Scientist: The target is a eukaryotic KOW domain-containing protein: MTKVNQSLHSSRRKSRKAHFSAPSSVRRTIMSAPLSKELREKYNVRSIPIRKDDEVTVVRGSNKGREGKVTSVYRLKYVIHIERVAKEKSNGQSVPIGVHPSKVVITKLKLDKDRENILERIKTGRENAAKKE

The starting binder is a nanobody: QVQLQESGGGVVGPGGSLRLACAFSGRTLSDFDVAWFRQTPGEERDFVAAINMFGGFTSYGDFVEGRFTITRDNAKNTVNLQMNFLKPEDTADYYCAAFDFSGDDGPTIYWGQGTQVTVSS

The predicted pose of the binder on its target:
């Protein structure tokens, strides 16, 4: 359940200022995971929005130590599902466990043209942040 | 519990600069993803900028057009928004929000009180 501060004003339909809904770009930023040491050195990037087919290791929480490929990214629920990271119900069914990307480390990136552009954008952003002199 | 306090708002002429800060107390900044939003009277909140808890990924609303920079300062326990080349359209109340995923049920979101930015021609 998301806690949000209350409305600033009265409730006209056109002025739904009382409700906060995180836009997709915020959700994308939140759905980021740190890169492994090797990947950080290779790409000069510390973290990136998680993606299906990235390979990850869980480094926090009750599933620490498990690793696998990301099978699903649920930005609305703020979780990912990871291959073979599941719990068994009493009826024998295997149910995927939702894990927030901040609790994993990416060990292998799924690369394509879009992903390479994102890596370059992140590198440029670090340069801009560093020029506070 | 964590509390967020914005500062750095004020009145500036077009083309000017302001630096907003979101100060965290009660808990360390390193536990949160952080975003800035803005709101003008009669309108919904607009996304301005976000930075993940690791500091490595940022995003900006389309209207920012490279003029703003969000940064984290873990030593001062603040998130800053450097705003350059300000336009009258940037006039709004600016709010920071912190997203806490330590629980099991999705994020708890903490909001600051807001700081007013006015760009007068």
């Amino acid at each position: 359940m998301t806690k949000v501060n209350q409305s600033l004003h009265s409730s006209r339909r056109k002025s739904r200022k009382a409700h906060f809904s995180a836009p997709s770009s915020v959700r994308r930023t939140i759905m980021s995971a740190p890169l492994s040491k090797e990947l950080r050195e290779k790409y000069n990037v510390r973290s990136i929005p998680i993606r299906k087919d990235d390979e990850v290791t869980v480094v926090r929480g009750s599933n620490k130590g498990r690793e696998g490929k990301v099978t699903s990214v649920y930005r609305l629920k703020y979780v990912i599902h990871i291959e073979r990271v599941a719990k068994e119900k009493s009826n024998g069914q295997s149910v995927p466990i939702g894990v927030h990307p901040s609790k994993v480390v990416i060990t292998k990136l799924k690369l394509d043209k879009d992903r390479e552009n994102i890596l370059e954008r992140i590198k440029t952003g670090r340069e801009n942040a560093a020029k506070k002199e | 519990q964590v509390q967020l306090q914005e500062s750095g708002g004020g009145v500036v002429g077009p083309g000017g600069s302001l630096r907003l800060a979101c100060a965290f107390s009660g808990r360390t900044l390193s536990d949160f993803d952080v975003a800035w939003f803005r709101q003008t009277p009669g309108e919904e909140r607009d996304f301005v900028a976000a930075i993940n808890m690791f500091g490595g990924f940022t995003s900006y609303g389309d209207f920012v057009e490279g003029r703003f920079t969000i940064t984290r300062d873990n030593a001062k326990n603040t998130v800053n928004l450097q705003m350059n080349f300000l336009k009258p359209e940037d006039t709004a109340d600016y709010y920071c929000a912190a997203f806490d995923f330590s629980g099991d049920d999705g994020p708890t979101i903490y909001w600051g009180q807001g700081t007013q930015v006015t760009v007068s021609s």

Where do they meet?

Colleague: The nanobody's CDR loops and framework cover target Phe20, Val26, Thr29 and Ile30, reaching out to Ser47, Tyr78 and His100. Numbering runs sequentially along each chain, without an antibody scheme. All structures, and the effect of every swap, are computed rather than measured.

Scientist: What happens if the binder takes glycine 56 to threonine and phenylalanine 101 to threonine?

Colleague: Gly56 in CDR2 grazes target Arg46, Ser47 and Ile122; Phe101 in CDR3 rests against target Ile30, Tyr78 and His100. The design scores below the start, which remains the current lead. No reliable pose emerges. Losing the ring may cost packing, but either swap could be responsible.

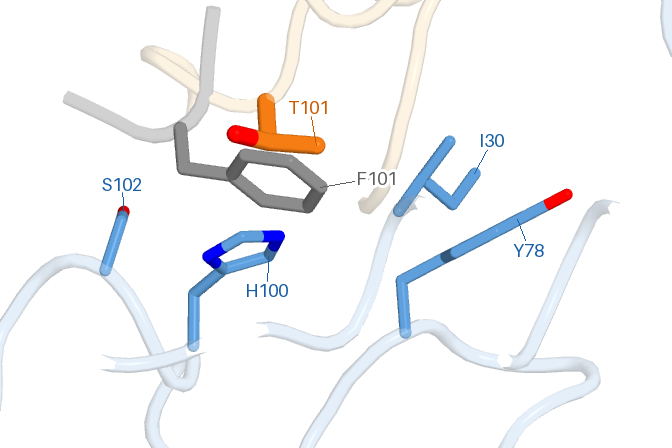
Phenylalanine 101 to threonine, with the old side chain gray, the new one orange, and target Ile30, Tyr78 and His100 blue. Dashes in these pictures mark polar contacts in a single prediction; a bond that most other predictions lack is treated as absent in the text.

Scientist: And phenylalanine 99 to glutamate with aspartate 105 to tyrosine?

Colleague: In CDR3, Phe99 lies against target Phe20, Val26 and Ile30, while Asp105 has no stable partner. This ranks lower and is dropped. Its placement is uncertain, though a charge would plausibly suit that greasy patch poorly.

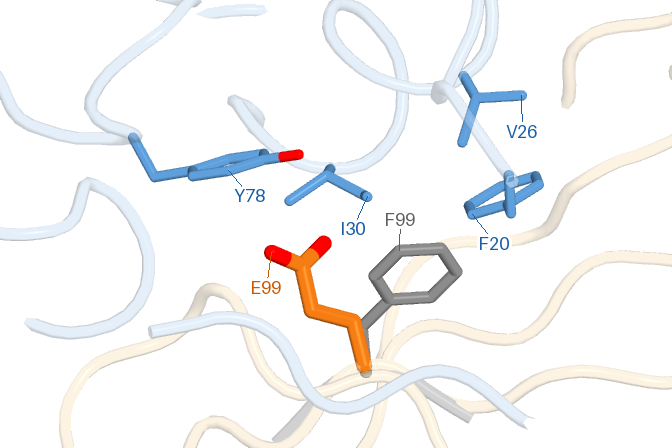
Phenylalanine 99 to glutamate, overlaid on the earlier pose beside target Phe20, Val26 and Ile30.

Scientist: What about aspartate 33 to alanine?

Colleague: Asp33 in CDR1 touches target Ile30. The modelled interface improves, making this the current lead. Alanine keeps that contact as the pose shifts, probably sparing the cost of burying a carboxylate against a hydrocarbon.

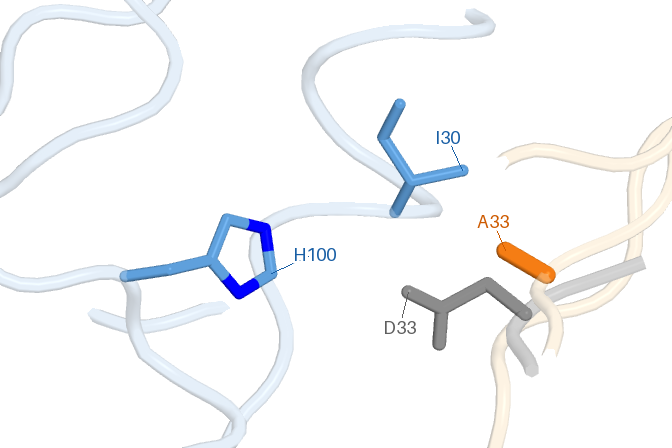
Aspartate 33 to alanine, near target Ile30 and His100.

Scientist: How about phenylalanine 99 to tryptophan, proline 107 to leucine and isoleucine 109 to leucine, all in CDR3?

Colleague: Phe99 now meets target Ala22, Val26 and Ile30, Pro107 meets target Tyr78, and Ile109 brushes target Phe20. Predicted affinity increases, and all three carry forward. Trp99 covers Val26 and Ile30, Leu107 keeps Tyr78, and Leu109 skims target Ser11 and Ser15. Larger nonpolar groups may fill the space better, but no swap can be credited alone.

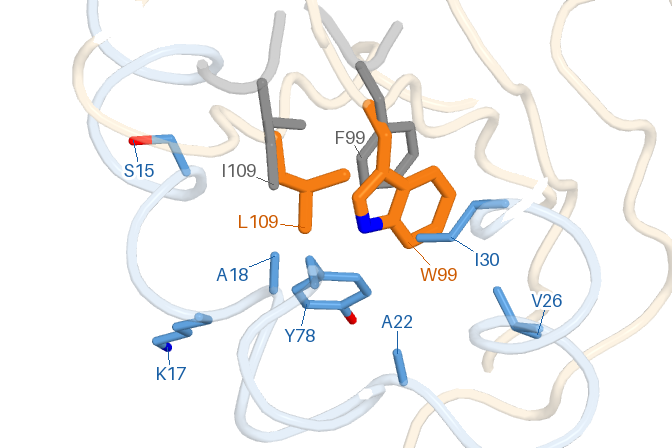
Phenylalanine 99 to tryptophan and isoleucine 109 to leucine, with target Ser15, Val26 and Ile30.

Scientist: And tyrosine 110 to glutamate?

Colleague: Tyr110 in CDR3 makes no lasting target contact. The design ranks about level, so the current lead stays. The pose moves, but glutamate also finds no partner, which may explain the indifference.

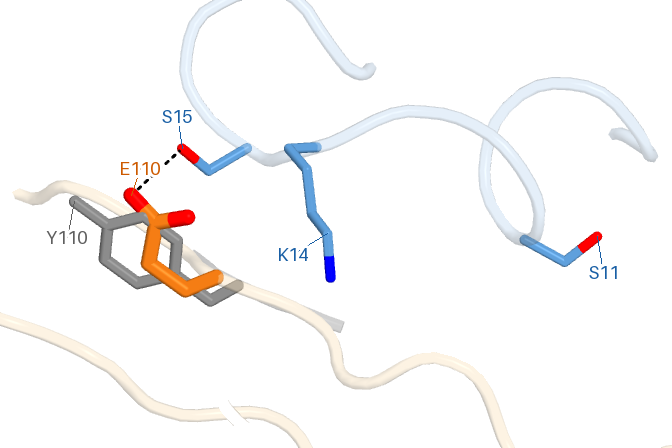
Tyrosine 110 to glutamate, with target Ser11, Lys14 and Ser15.

Scientist: What comes of asparagine 52 to aspartate with threonine 108 to glutamate?

Colleague: Asn52 in CDR2 sits against target Thr29 and Ser32 and hydrogen-bonds to Ser32 and Ser47; Thr108 in CDR3 has no consistent contact. This scores above the current lead and replaces it. Asp52 keeps those interactions, Glu108 remains unengaged, and binder Gly56 gains a backbone hydrogen bond to target Ser47. That polar network may be firmer, though the swaps' contributions are unresolved.

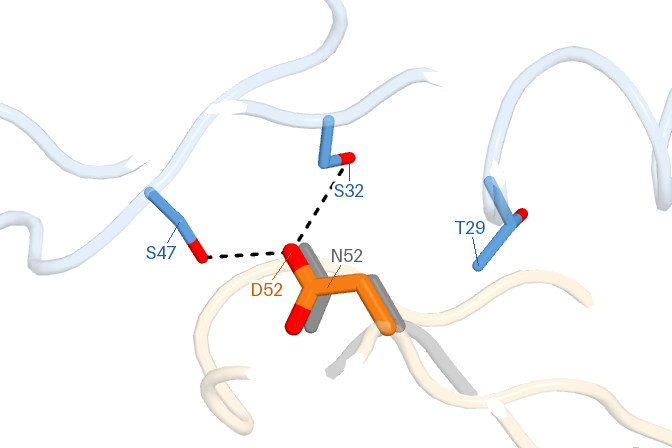
Asparagine 52 to aspartate, among target Thr29, Ser32 and Ser47.

Scientist: And glycine 56 to histidine with phenylalanine 101 to isoleucine?

Colleague: Gly56 has that Ser47 bond. Phe101 touches target Ile30, Tyr78 and His100, and its backbone bonds to target Lys103. The modelled interface deteriorates, so neither stays. His56 touches and hydrogen-bonds to target Arg46 instead, while Ile101 retains only His100, which binder Leu107 also reaches. The gains apparently fail to repay the losses.

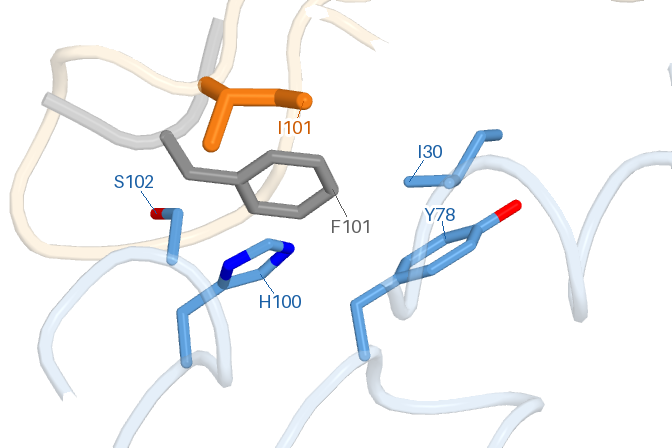
Phenylalanine 101 to isoleucine, beside target Ile30, Tyr78 and His100.

Scientist: What about leucine 29 to alanine with leucine 107 to phenylalanine?

Colleague: Binder Leu29 in CDR1 has no regular contact, and Leu107 leans on target Tyr78. The design ranks higher and becomes the current lead. Ala29 stays unengaged. Phe107 touches both Tyr78 and target Lys17, with a backbone hydrogen bond to the latter, and binder Gly103 gains one to target Lys103. The ring's broader surface probably helps, although an indirect effect of Ala29 is possible.

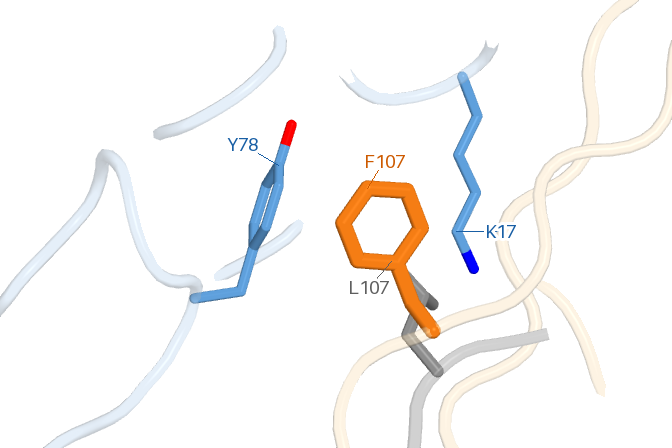
Leucine 107 to phenylalanine, with target Lys17 and Tyr78.

Scientist: How do aspartate 52 to serine and serine 59 to lysine fare?

Colleague: Asp52 bonds to target Ser32 and Ser47, and Ser59, also in CDR2, to target Thr29. Predicted affinity decreases sharply, and both are discarded. In a shifted pose, Ser52 only grazes those residues and Lys59 lies against target Ser25. Binder Gly56 loses its bond, and binder Phe54 leaves target Ala33. The polar network likely depends on side chains of the proper reach.

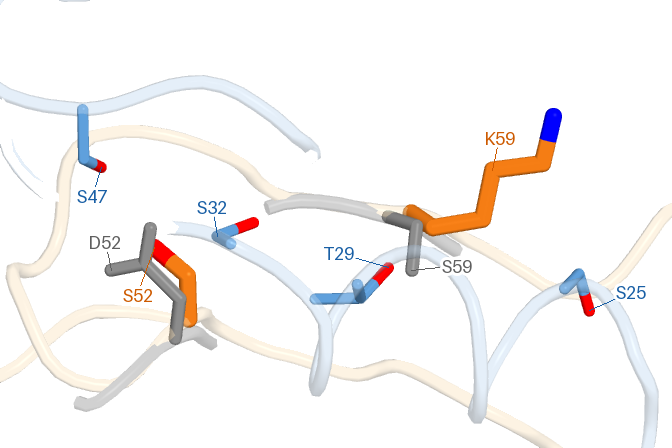
Aspartate 52 to serine and serine 59 to lysine, with target Ser25, Thr29, Ser32 and Ser47.

Scientist: And serine 102 to leucine with leucine 109 to phenylalanine?

Colleague: In CDR3, Ser102 brushes target Lys103, and Leu109 now rests on target Phe20. Predicted affinity is essentially unchanged, so the current lead holds. The pose moves, but both contacts persist, suggesting the extra bulk finds little to do.

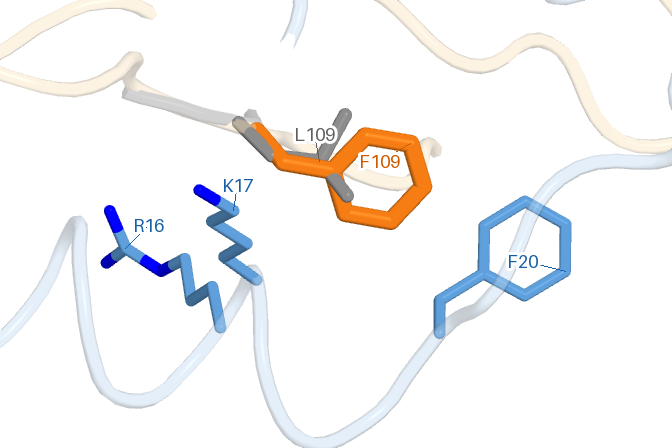
Leucine 109 to phenylalanine, near target Arg16, Lys17 and Phe20.

Scientist: What does alanine 33 to leucine do?

Colleague: Binder Ala33 touches target Ile30. This scores far below the current lead and is dropped. Leucine reaches target Thr29 too, but the pose shifts. Binder Asp52 loses its Thr29 contact and Ser32 bond, although binder Phe47 and Phe57 pick up target Pro23 and Arg28, respectively. With alanine outranking both aspartate and leucine, small size seems to matter here.

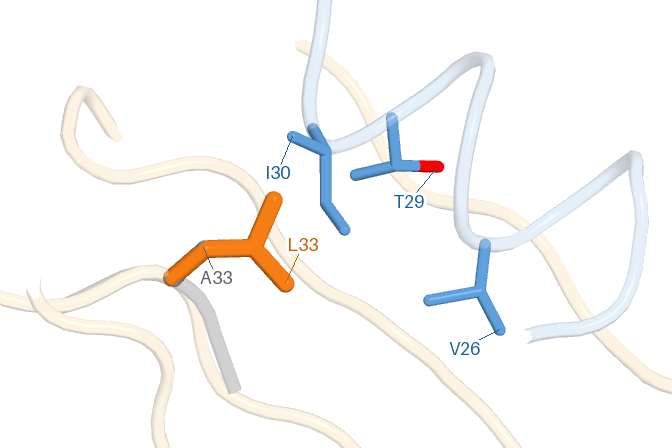
Alanine 33 to leucine, beside target Val26, Thr29 and Ile30.

Scientist: How about phenylalanine 57 to histidine, phenylalanine 101 to alanine and glutamate 108 to aspartate?

Colleague: Phe57 in CDR2 contacts target Thr29, Pro49 and Ile122. Phe101 still spans Ile30, Tyr78 and His100, and Glu108 now forms a salt bridge with target Lys17. The modelled interface deteriorates greatly, and none is kept. In the altered pose, His57 keeps its neighbors and bonds to Thr29, Ala101 has only a backbone bond to target Ser102, and the shorter Asp108 loses Lys17. The missing ring and bridge probably outweigh a new bridge from binder Asp104 to target Lys103.

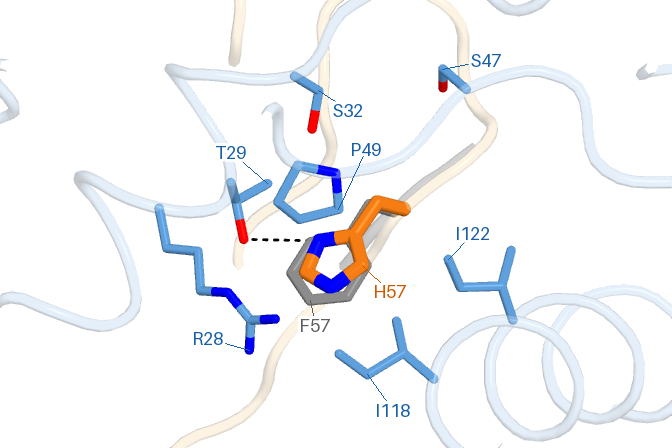
Phenylalanine 57 to histidine, among target Thr29, Pro49 and Ile122.

Scientist: And threonine 28 to serine, phenylalanine 107 to tyrosine and glutamate 108 to threonine?

Colleague: Thr28 in CDR1 lacks a stable contact; Phe107 and Glu108 both engage target Lys17, and Phe107 also Tyr78. The design scores about even, leaving the current lead in place. Tyr107 keeps only Tyr78, while Ser28 and Thr108 have no partners. The Lys17 interactions therefore look dispensable.

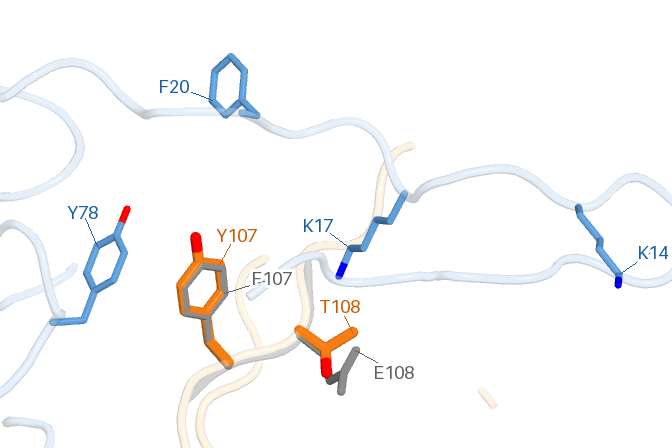
Phenylalanine 107 to tyrosine and glutamate 108 to threonine, with target Lys17 and Tyr78.

Scientist: What about glycine 56 to lysine, serine 59 to tyrosine and glycine 103 to tryptophan?

Colleague: The old residues hydrogen-bond to target Ser47, Thr29 and Lys103, respectively, the glycines through their backbones. This ranks far lower and is set aside. There is no dependable pose to explain it, so crowding by the larger side chains is only a guess.

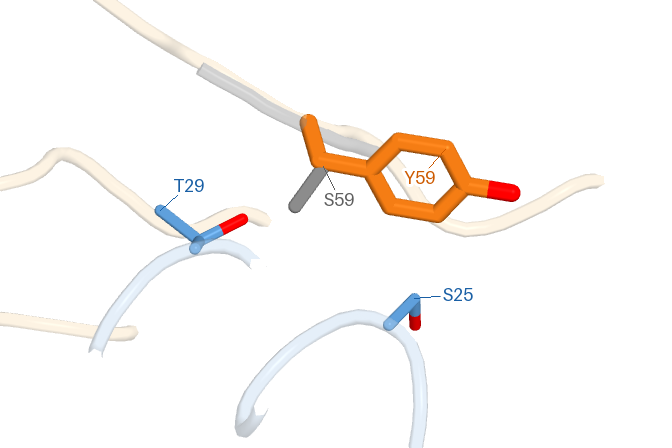
Serine 59 to tyrosine, overlaid on the earlier pose beside target Ser25 and Thr29.

Scientist: And alanine 50 to leucine?

Colleague: Ala50 in CDR2 sits against target Thr29. Predicted affinity decreases steeply, so alanine stays. Leucine additionally reaches target Val26 and Ile30, but the pose shifts, parting binder Ala33, Phe37 and Asp52 from target Ile30, Pro23 and Thr29, respectively. It probably acts as a wedge, gaining contacts at its neighbors' expense.

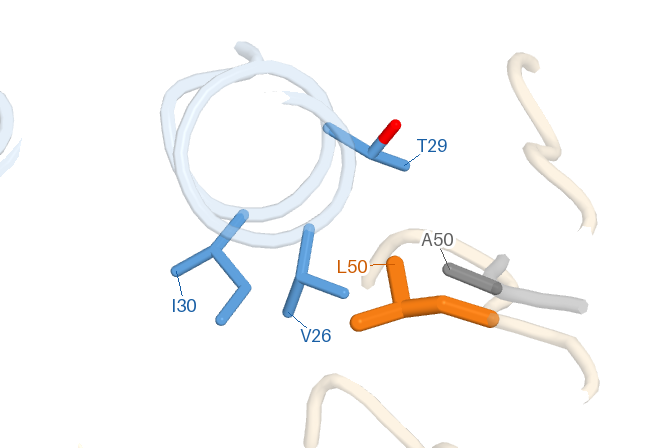
Alanine 50 to leucine, near target Val26, Thr29 and Ile30.

Scientist: Which design is best overall?

Colleague: The one carrying Ala29, Ala33, Asp52, Trp99, Phe107, Glu108 and Leu109. It ranks far higher than the start, with a confidently predicted interface: QVQLQESGGGVVGPGGSLRLACAFSGRTASDFAVAWFRQTPGEERDFVAAIDMFGGFTSYGDFVEGRFTITRDNAKNTVNLQMNFLKPEDTADYYCAAWDFSGDDGFELYWGQGTQVTVSS

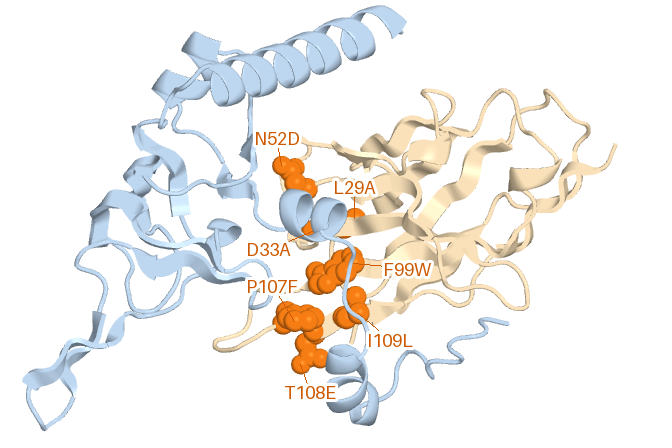
The final complex, with the target pale blue, the binder pale orange and side chains that differ from the start as orange spheres.

Scientist: So what does this target want from a binder?

Colleague: The predictions favor small residues at binder positions 33 and 50, against target Ile30 and Thr29, surrounded by aromatics. Trp99 covers target Phe20, Val26 and Ile30, while Phe101 and a ring at 107 meet target Tyr78. Binder Phe37, Phe47, Phe54, Phe57 and Trp111 add packing, though none is tested alone.

They also favor a compact polar set in CDR2, with Asp52, Gly56 and Ser59 bonding to target Ser32, Ser47 and Thr29. They most clearly disfavor leucine's bulk at 33 or 50. Combined swaps also argue against charge at 99, losing the ring at 101, and enlarging 56 or 59.